# A nanobody against a glutathione-dependent peroxiredoxin

Target, a glutathione-dependent peroxiredoxin: MVIKVGEKIPSSNFKVLKGETPITISSEELFSNKKTVLFSVPGAFTPKSTNDQVPSYLKKADEIFSLGIEKIYCVSVNDSFVMDAWSKHCKVNGKILMLADGHCEFFTNIGLEMDCTRFTLGYRCERFSMIIDDDIVKSLNVEEPGGPVDISSAKVIVEQLKNENSRK

Starting nanobody: QVQLVESGGGLVQPRGSLRLSCAASGFTDDIIVMSWYRQAPGKEREMVSTIYINNGRTNYSDSVKGRFTISRDNAKNTVYLHMNSLKPEDTAVYYCNAWDFDDSPWGQGTQVTVSS

The two are predicted to dock like this:
Amino acid sequence: MVIKVGEKIPSSNFKVLKGETPITISSEELFSNKKTVLFSVPGAFTPKSTNDQVPSYLKKADEIFSLGIEKIYCVSVNDSFVMDAWSKHCKVNGKILMLADGHCEFFTNIGLEMDCTRFTLGYRCERFSMIIDDDIVKSLNVEEPGGPVDISSAKVIVEQLKNENSRK
Amino acid sequence: QVQLVESGGGLVQPRGSLRLSCAASGFTDDIIVMSWYRQAPGKEREMVSTIYINNGRTNYSDSVKGRFTISRDNAKNTVYLHMNSLKPEDTAVYYCNAWDFDDSPWGQGTQVTVSS
Repeated sequence: MVIKVGEKIPSSNFKVLKGETPITISSEELFSNKKTVLFSVPGAFTPKSTNDQVPSYLKKADEIFSLGIEKIYCVSVNDSFVMDAWSKHCKVNGKILMLADGHCEFFTNIGLEMDCTRFTLGYRCERFSMIIDDDIVKSLNVEEPGGPVDISSAKVIVEQLKNENSRK
Repeated sequence: QVQLVESGGGLVQPRGSLRLSCAASGFTDDIIVMSWYRQAPGKEREMVSTIYINNGRTNYSDSVKGRFTISRDNAKNTVYLHMNSLKPEDTAVYYCNAWDFDDSPWGQGTQVTVSS
């Protein structure tokens, strides 16, 4: 069942490469007591993720932070070694924290996994973005597979953050 | 490399029906999803329908839900869009798209015109 706006992020563990060492970071450490933006990619180094989605967040990162966001996360099923190498390839320079959901646990728990085992890709994820405030999903933008990077882009996240602020 | 060829477009009266076909050729074993998009004059290209090759799951845009059906010939790399209850607003060039995780080739498009 796909997670809905207003629901709490379920508990999960992620890997991040710190220096050369993989460390475990819990969903509680990432999402509790802060407002964050998270986006997913079906795979590190894939063209749309590398050329469109990540660059959109790099371009808008400072604006996103100015709108009350503490952290921007990018999550994929690739292990933390791959995610770190891809982070350097994209030149994210600390603006985006790359998270490894290597068992597809987080994606499965929120219902956005994609079974690609028939294609020798294992379990992957849909392309999406979220605004998460103190564990609660405030927005969820899921792309149609194979389509362009559109509603999961940083532009849409910025628009949603601005709309939230104007309603207060 | 995957090549996609759409066919079956044409001129049709309101409330009429039409079936579009998209034949995939080339290296098709890794196609995960096939989709129909459309682009009306002066508008952005929009998703119409999607089918997952692995399990047959389908999605539809709200504007076509209940009127259009996407299906696949299991013996072939061919996807169909069965369009019923057609409206002038459905007038567009219809494009087939395939996604193989890495690449998302497009077909050339087929024109559907619903007379006003």

The site on the target is mostly loop. It takes in P42, G43 and T46 with helical P47 and K48, a stretch of strand and loop from M114 to E126, and a loop rich in proline and glycine from E144 to P148.

All structures and outcomes here are computed predictions, untested by experiment. Numbering is sequential along each chain and follows no antibody scheme. Each trial mutates the binder and is compared with the reference, the best design so far. The first reference is the starting nanobody, which has no reliably predicted position on the target.

## CDR2 and CDR1

Trial 1 is Y52R in CDR2, and with it the binder likely ranks below the reference. An aromatic ring gives way to a long, positively charged side chain. Neither version docks convincingly, so no contact accounts for the drop.

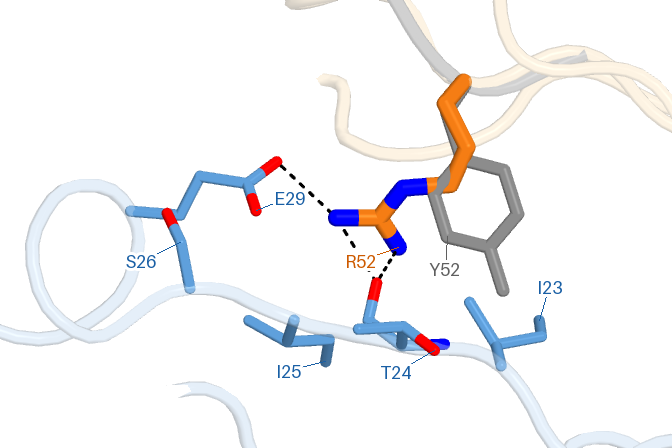
Y52R near target I23, T24, I25, S26 and E29, with the old binder laid onto the new pose; in close-ups the old side chain is gray, the new one orange and target residues blue. Dashes in these pictures mark polar contacts in a single prediction; the discussion ignores those that don't recur across predictions.

Trial 2 is S35V in CDR1, and my guess is that it weakens binding. Valine replaces a small hydroxyl side chain with a branched, nonpolar one. The placement stays uncertain, leaving the cause open.

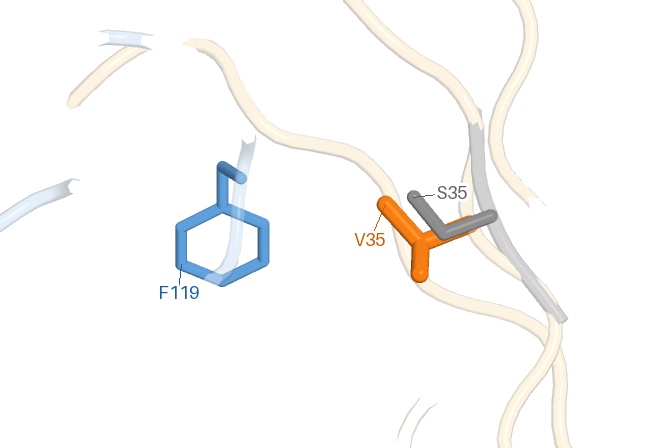
S35V with target F119, the old binder laid onto the new pose.

Trial 3 is I31Y, also in CDR1. Predicted call: worse. Tyrosine offers a broad ring and a hydroxyl, but the binder still finds no dependable orientation from which to read their effect.

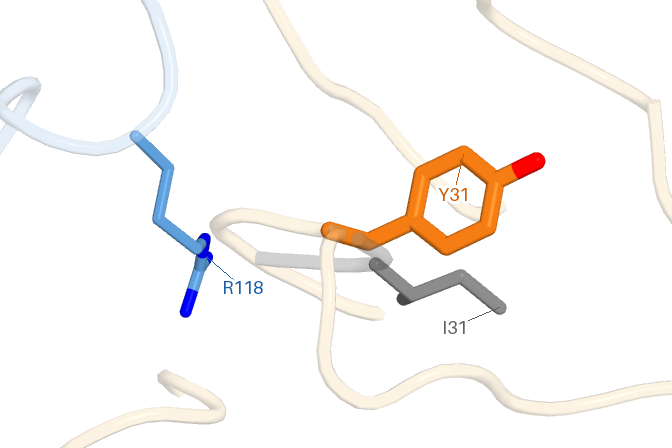
I31Y with target R118, the old binder laid onto the new pose.

## CDR3 and the acidic stretch of CDR1

Trial 4 is W99L in CDR3. If it were made, binding would probably be compromised. Leucine keeps the position hydrophobic while giving up much of tryptophan's flat surface. Both complexes are too uncertain to tie this to a particular contact.

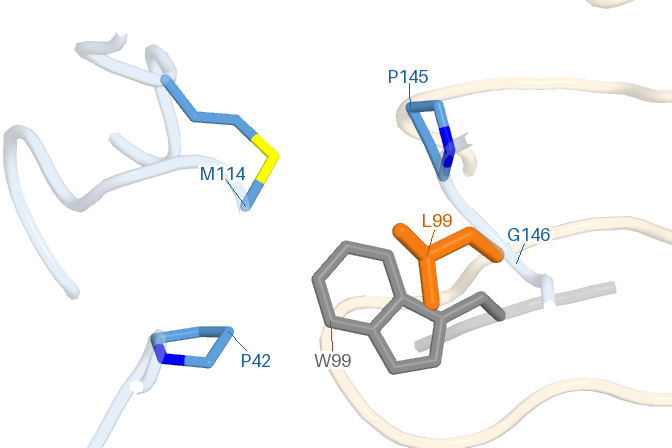
W99L with target P42, M114, P145 and G146.

Trial 5 is D102A in CDR3. Put simply, it is predicted to make the binder stick far more tightly. A credible pose now appears, in which A102 just grazes target P47. So light a touch can hardly explain the gain. More plausibly, the aspartate was a liability, since a carboxylate is costly to strip of water beside a nonpolar proline. Removing it may also change how this acidic loop sits. D102A is carried forward as the new reference.

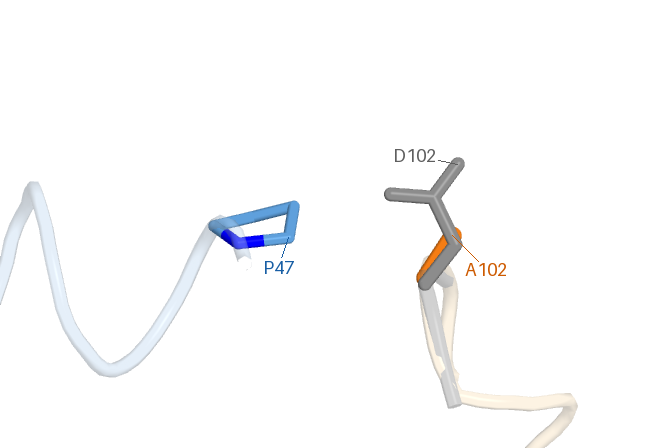
D102A with target P47.

Trial 6 is D30I in CDR1. With it included, the binder is expected to underperform the reference. D30 only brushes target F119, and isoleucine does no more, although its chemistry should suit an aromatic ring. The added hydrophobic surface finds no real partner, but the contacts do not show why the design loses ground.

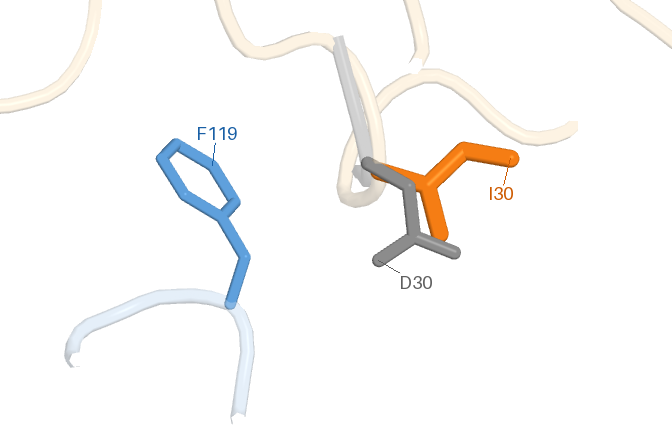
D30I with target F119.

Trial 7 is F101Q in CDR3, and with it the binder likely ranks far below the reference. The phenylalanine lies against target P42, T46, L121 and R124, whereas glutamine keeps only L121. Proline, leucine, the threonine methyl and the arginine stem can all offer nonpolar surface, and a polar amide is probably a poor match for such a pocket.

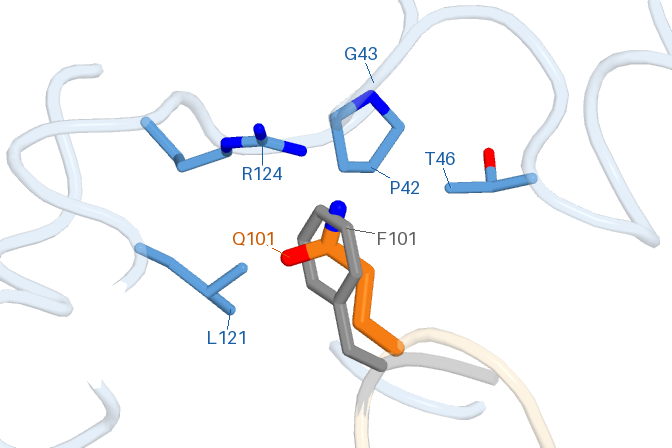
F101Q with target P42, G43, T46, L121 and R124.

## Around target E126, P145 and L121

Trial 8 is Y52R again, now alongside D102A, and my guess is that it strengthens binding. Y52 rests against target M114, E126 and P145 and hydrogen bonds to E126. Arginine gives up M114, keeps P145 and forms a salt bridge with E126. Elsewhere, binder Y37 meets target P148 and binder F101 reaches target G43, while binder W99 leaves P145.

The charge pair is the likeliest source of the gain. The same mutation fared worse in trial 1, which suggests that arginine helps only once the binder is seated with E126 within reach. The reference now carries Y52R and D102A.

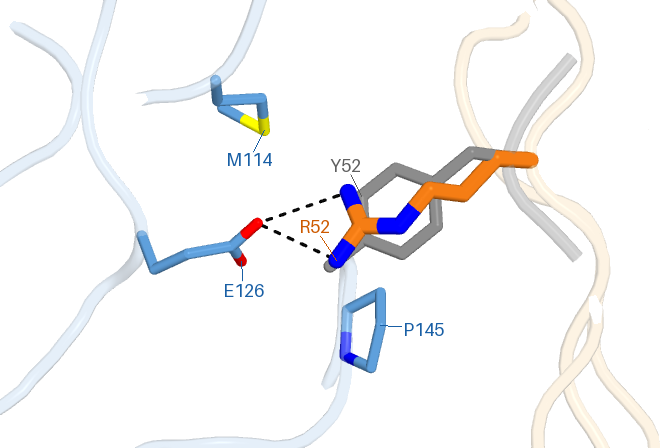
Y52R with target M114, E126 and P145.

Trial 9 is V33M in CDR1. Predicted call: far worse. Valine sits against target P145, and with methionine the binder can no longer be placed reliably. Both residues are hydrophobic, so shape is the probable issue, with the longer side chain crowding a space that compact valine fills.

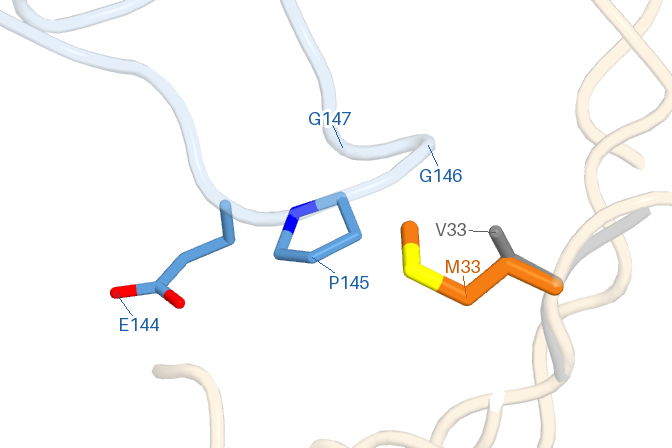
V33M laid onto the earlier design's pose, with target E144, P145, G146 and G147.

Trial 10 is F101P. If it were made, binding would probably be severely compromised. Position 101 leaves the pocket of target P42, G43, T46, L121 and R124 and touches F119 instead, as the binder moves on the target. Proline is nonpolar, but it is short and constrains the backbone, so it probably cannot reach where phenylalanine does.

In the new arrangement, binder D30 forms a salt bridge with target R118 and leans on F119, and binder T50 hydrogen bonds to target E144. These do not make up for the change, which also separates binder I32, Y37 and I53 from target F119, P148 and R118, respectively.

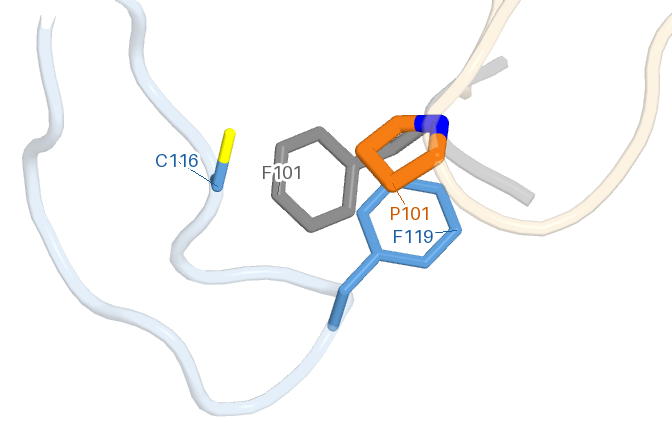
F101P with target C116 and F119, the old binder laid onto the new pose.

## The start of CDR1 and the length of CDR3

Trial 11 is D29S in CDR1. Put simply, the binder is predicted to stick about as well as before. The aspartate only skims target F119, and serine makes no lasting contact, while neighbouring binder D30 settles against that ring. Position 29 appears peripheral, and the reference stays as it is.

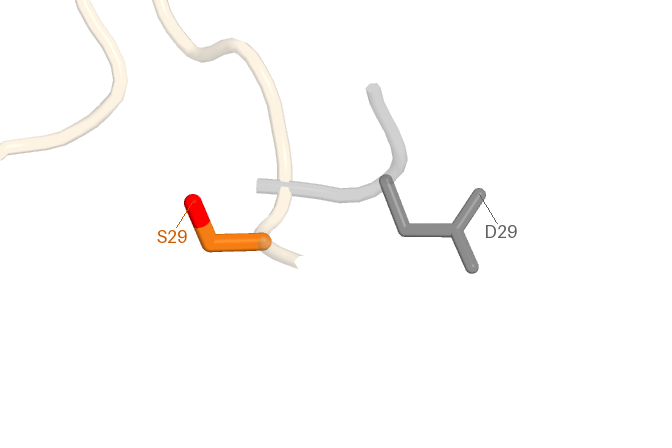
D29S, the old binder laid onto the new pose, with no target residue close enough to draw.

Trial 12 is D100N in CDR3. With it included, the binder is expected to fall short of the reference. Neither residue holds a contact with the target, yet binder Y37 loses its contact with target P148. The effect seems indirect, perhaps through the shape of CDR3. Unlike at position 102, removing this negative charge does not help.

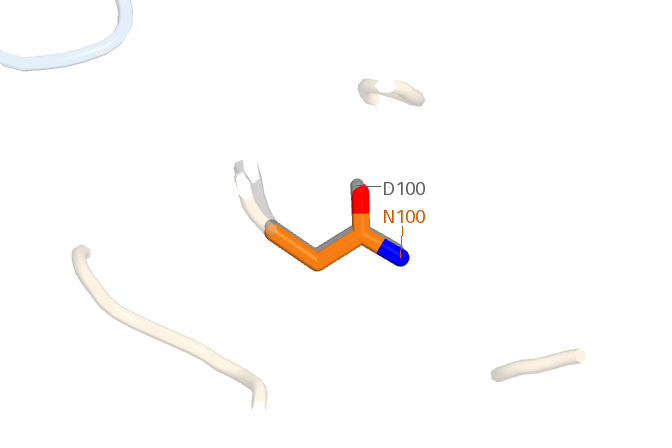
D100N, with no target residue close enough to draw.

Trial 13 is F101M, and with it the binder likely ranks alongside the reference. Methionine keeps target P42, T46 and L121 but lets go of G43 and R124. Binder I32 also gains target C116, and binder I53 gains F119. Taken with glutamine and proline, this suggests that the pocket needs a nonpolar side chain with enough reach, though not necessarily a ring. The reference keeps F101.

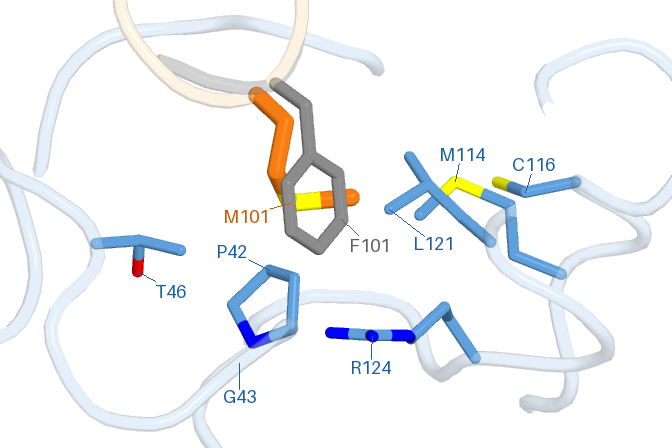
F101M with target P42, G43, T46, M114, C116, L121 and R124.

Trial 14 is S104Y in CDR3, and my guess is that it greatly weakens binding. Serine hydrogen bonds to target K48, and with tyrosine no trustworthy pose remains. The cause could be the lost bond or the bulk of the ring.

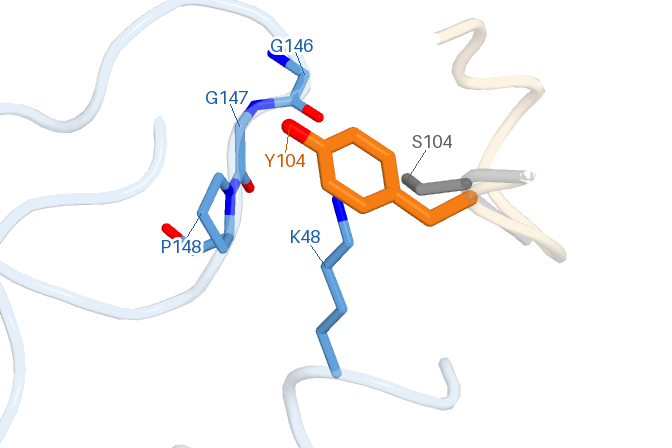
S104Y laid onto the earlier design's pose, with target K48, G146, G147 and P148.

Trial 15 is S104I. Predicted call: no real difference. Isoleucine drops the bond to target K48 and finds no stable partner, while binder F101 trades target G43 for M114 and C116. The hydrogen bond therefore looks dispensable, which makes tyrosine's size the better explanation for trial 14. The reference keeps S104.

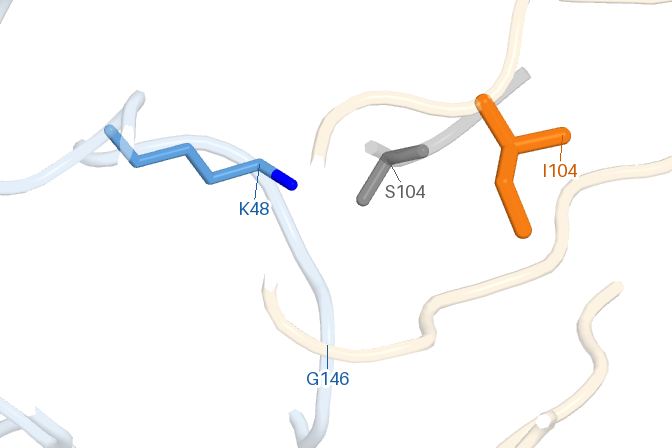
S104I with target K48 and G146.

Trial 16 is N97D at the base of CDR3. If it were made, binding would probably be badly impaired. Asparagine only just reaches target G146, yet with aspartate the docking becomes unreliable. The side chains are nearly the same size, which points to chemistry. A partly buried charge without a partner would be costly, as might the loss of the amide's hydrogen bond donor.

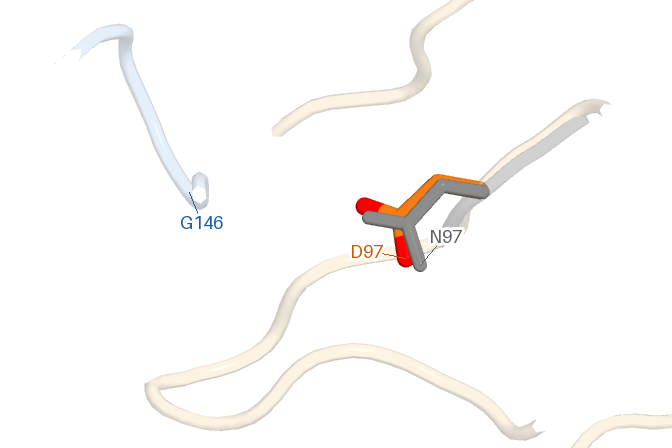
N97D laid onto the earlier design's pose, with target G146.

## Beside target D115 and P145

Trial 17 is N54H in CDR2. Put simply, it is predicted to make the binder stick far less tightly. Asparagine hydrogen bonds to the backbone of target D115 and rests against F119. With histidine, the binder has no well-defined placement. A backbone partner has little freedom to adjust, so the larger ring may be unable to make the same bond in the space available.

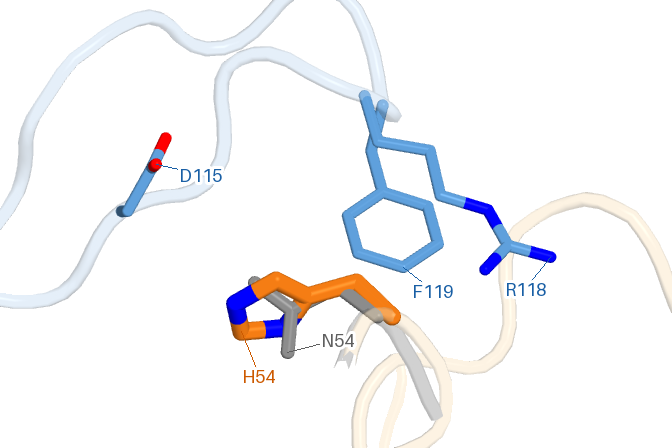
N54H laid onto the earlier design's pose, with target D115, R118 and F119.

Trial 18 is S35G in CDR1. With it included, the binder is expected to trail the reference by a wide margin. Serine lightly touches target P145, glycine makes no consistent contact, and the binder reorients. Binder D29 and D30 engage target R118, and D30 also meets F119, but binder Y37, M47 and I53 part from target P148, E144 and R118, respectively.

The light contact with P145 hardly explains so large a loss, and serine may instead support the binder's local structure. Valine also fared worse here, although in a design with no reliable pose. The mutation is not kept.

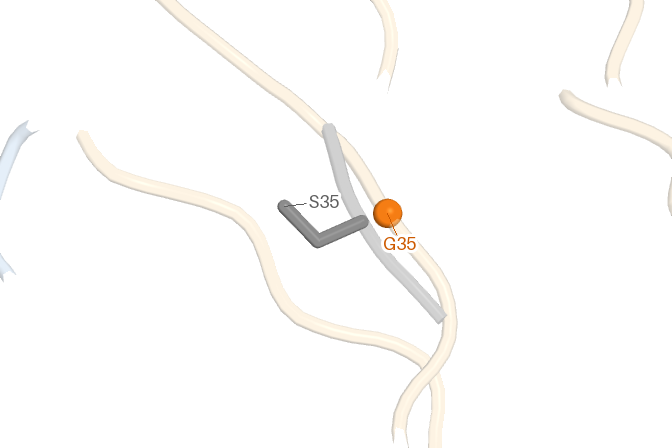
S35G, the old binder laid onto the new pose, with no target residue close enough to draw.

## The complex

The best design overall is the reference from trial 8, carrying Y52R and D102A. It is predicted to bind far better than the starting nanobody, and its modelled interface is moderately confident.

Final nanobody: QVQLVESGGGLVQPRGSLRLSCAASGFTDDIIVMSWYRQAPGKEREMVSTIRINNGRTNYSDSVKGRFTISRDNAKNTVYLHMNSLKPEDTAVYYCNAWDFADSPWGQGTQVTVSS

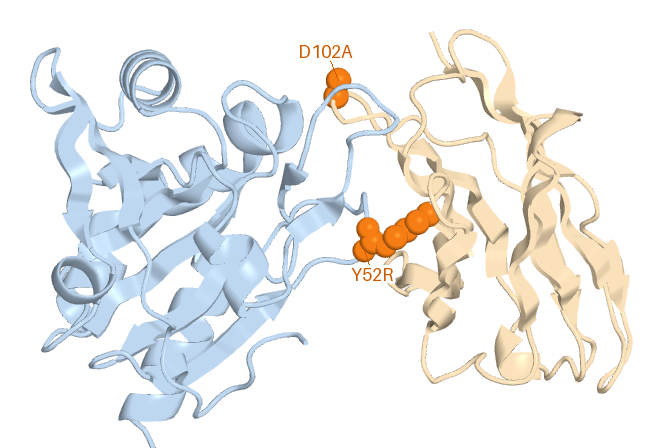
The whole final complex, with the target pale blue, the binder pale orange and the side chains changed by Y52R and D102A as orange spheres.

## What the target wants

In CDR3, the predictions favor a sizeable nonpolar side chain at binder position 101, either phenylalanine or methionine, against target P42, T46 and L121. Binder W99 covers neighbouring target P42, M114 and G146. Alanine is strongly preferred to aspartate at 102, beside target P47, and asparagine to aspartate at 97. Position 104 accepts serine or isoleucine.

In CDR2, they favor arginine at 52 to pair with target E126, provided A102 is present. Asparagine suits 54, where it reaches the backbone of target D115, and binder I53 adds a backbone hydrogen bond with target R118.

Along the target's E144 to P148 loop, they favor compact valine at binder position 33 and serine at 35. Binder Y37 lies against P148, and binder M47 and N59 meet E144, while binder I32 rests on target F119. These last positions were not varied, so their ideal side chains are unknown. The same holds for binder R72, which sits near the like charge of target R118.

The predictions argue against glutamine or proline at 101, against the bulkier residues tried at 33, 54 and 104, and against glycine at 35. They also discourage removing acidic residues wholesale, since the changes at 30 and 100 both fare worse. Finally, a new salt bridge to target R118 is no sign of progress when it comes with a displaced binder that has lost its hold on P148.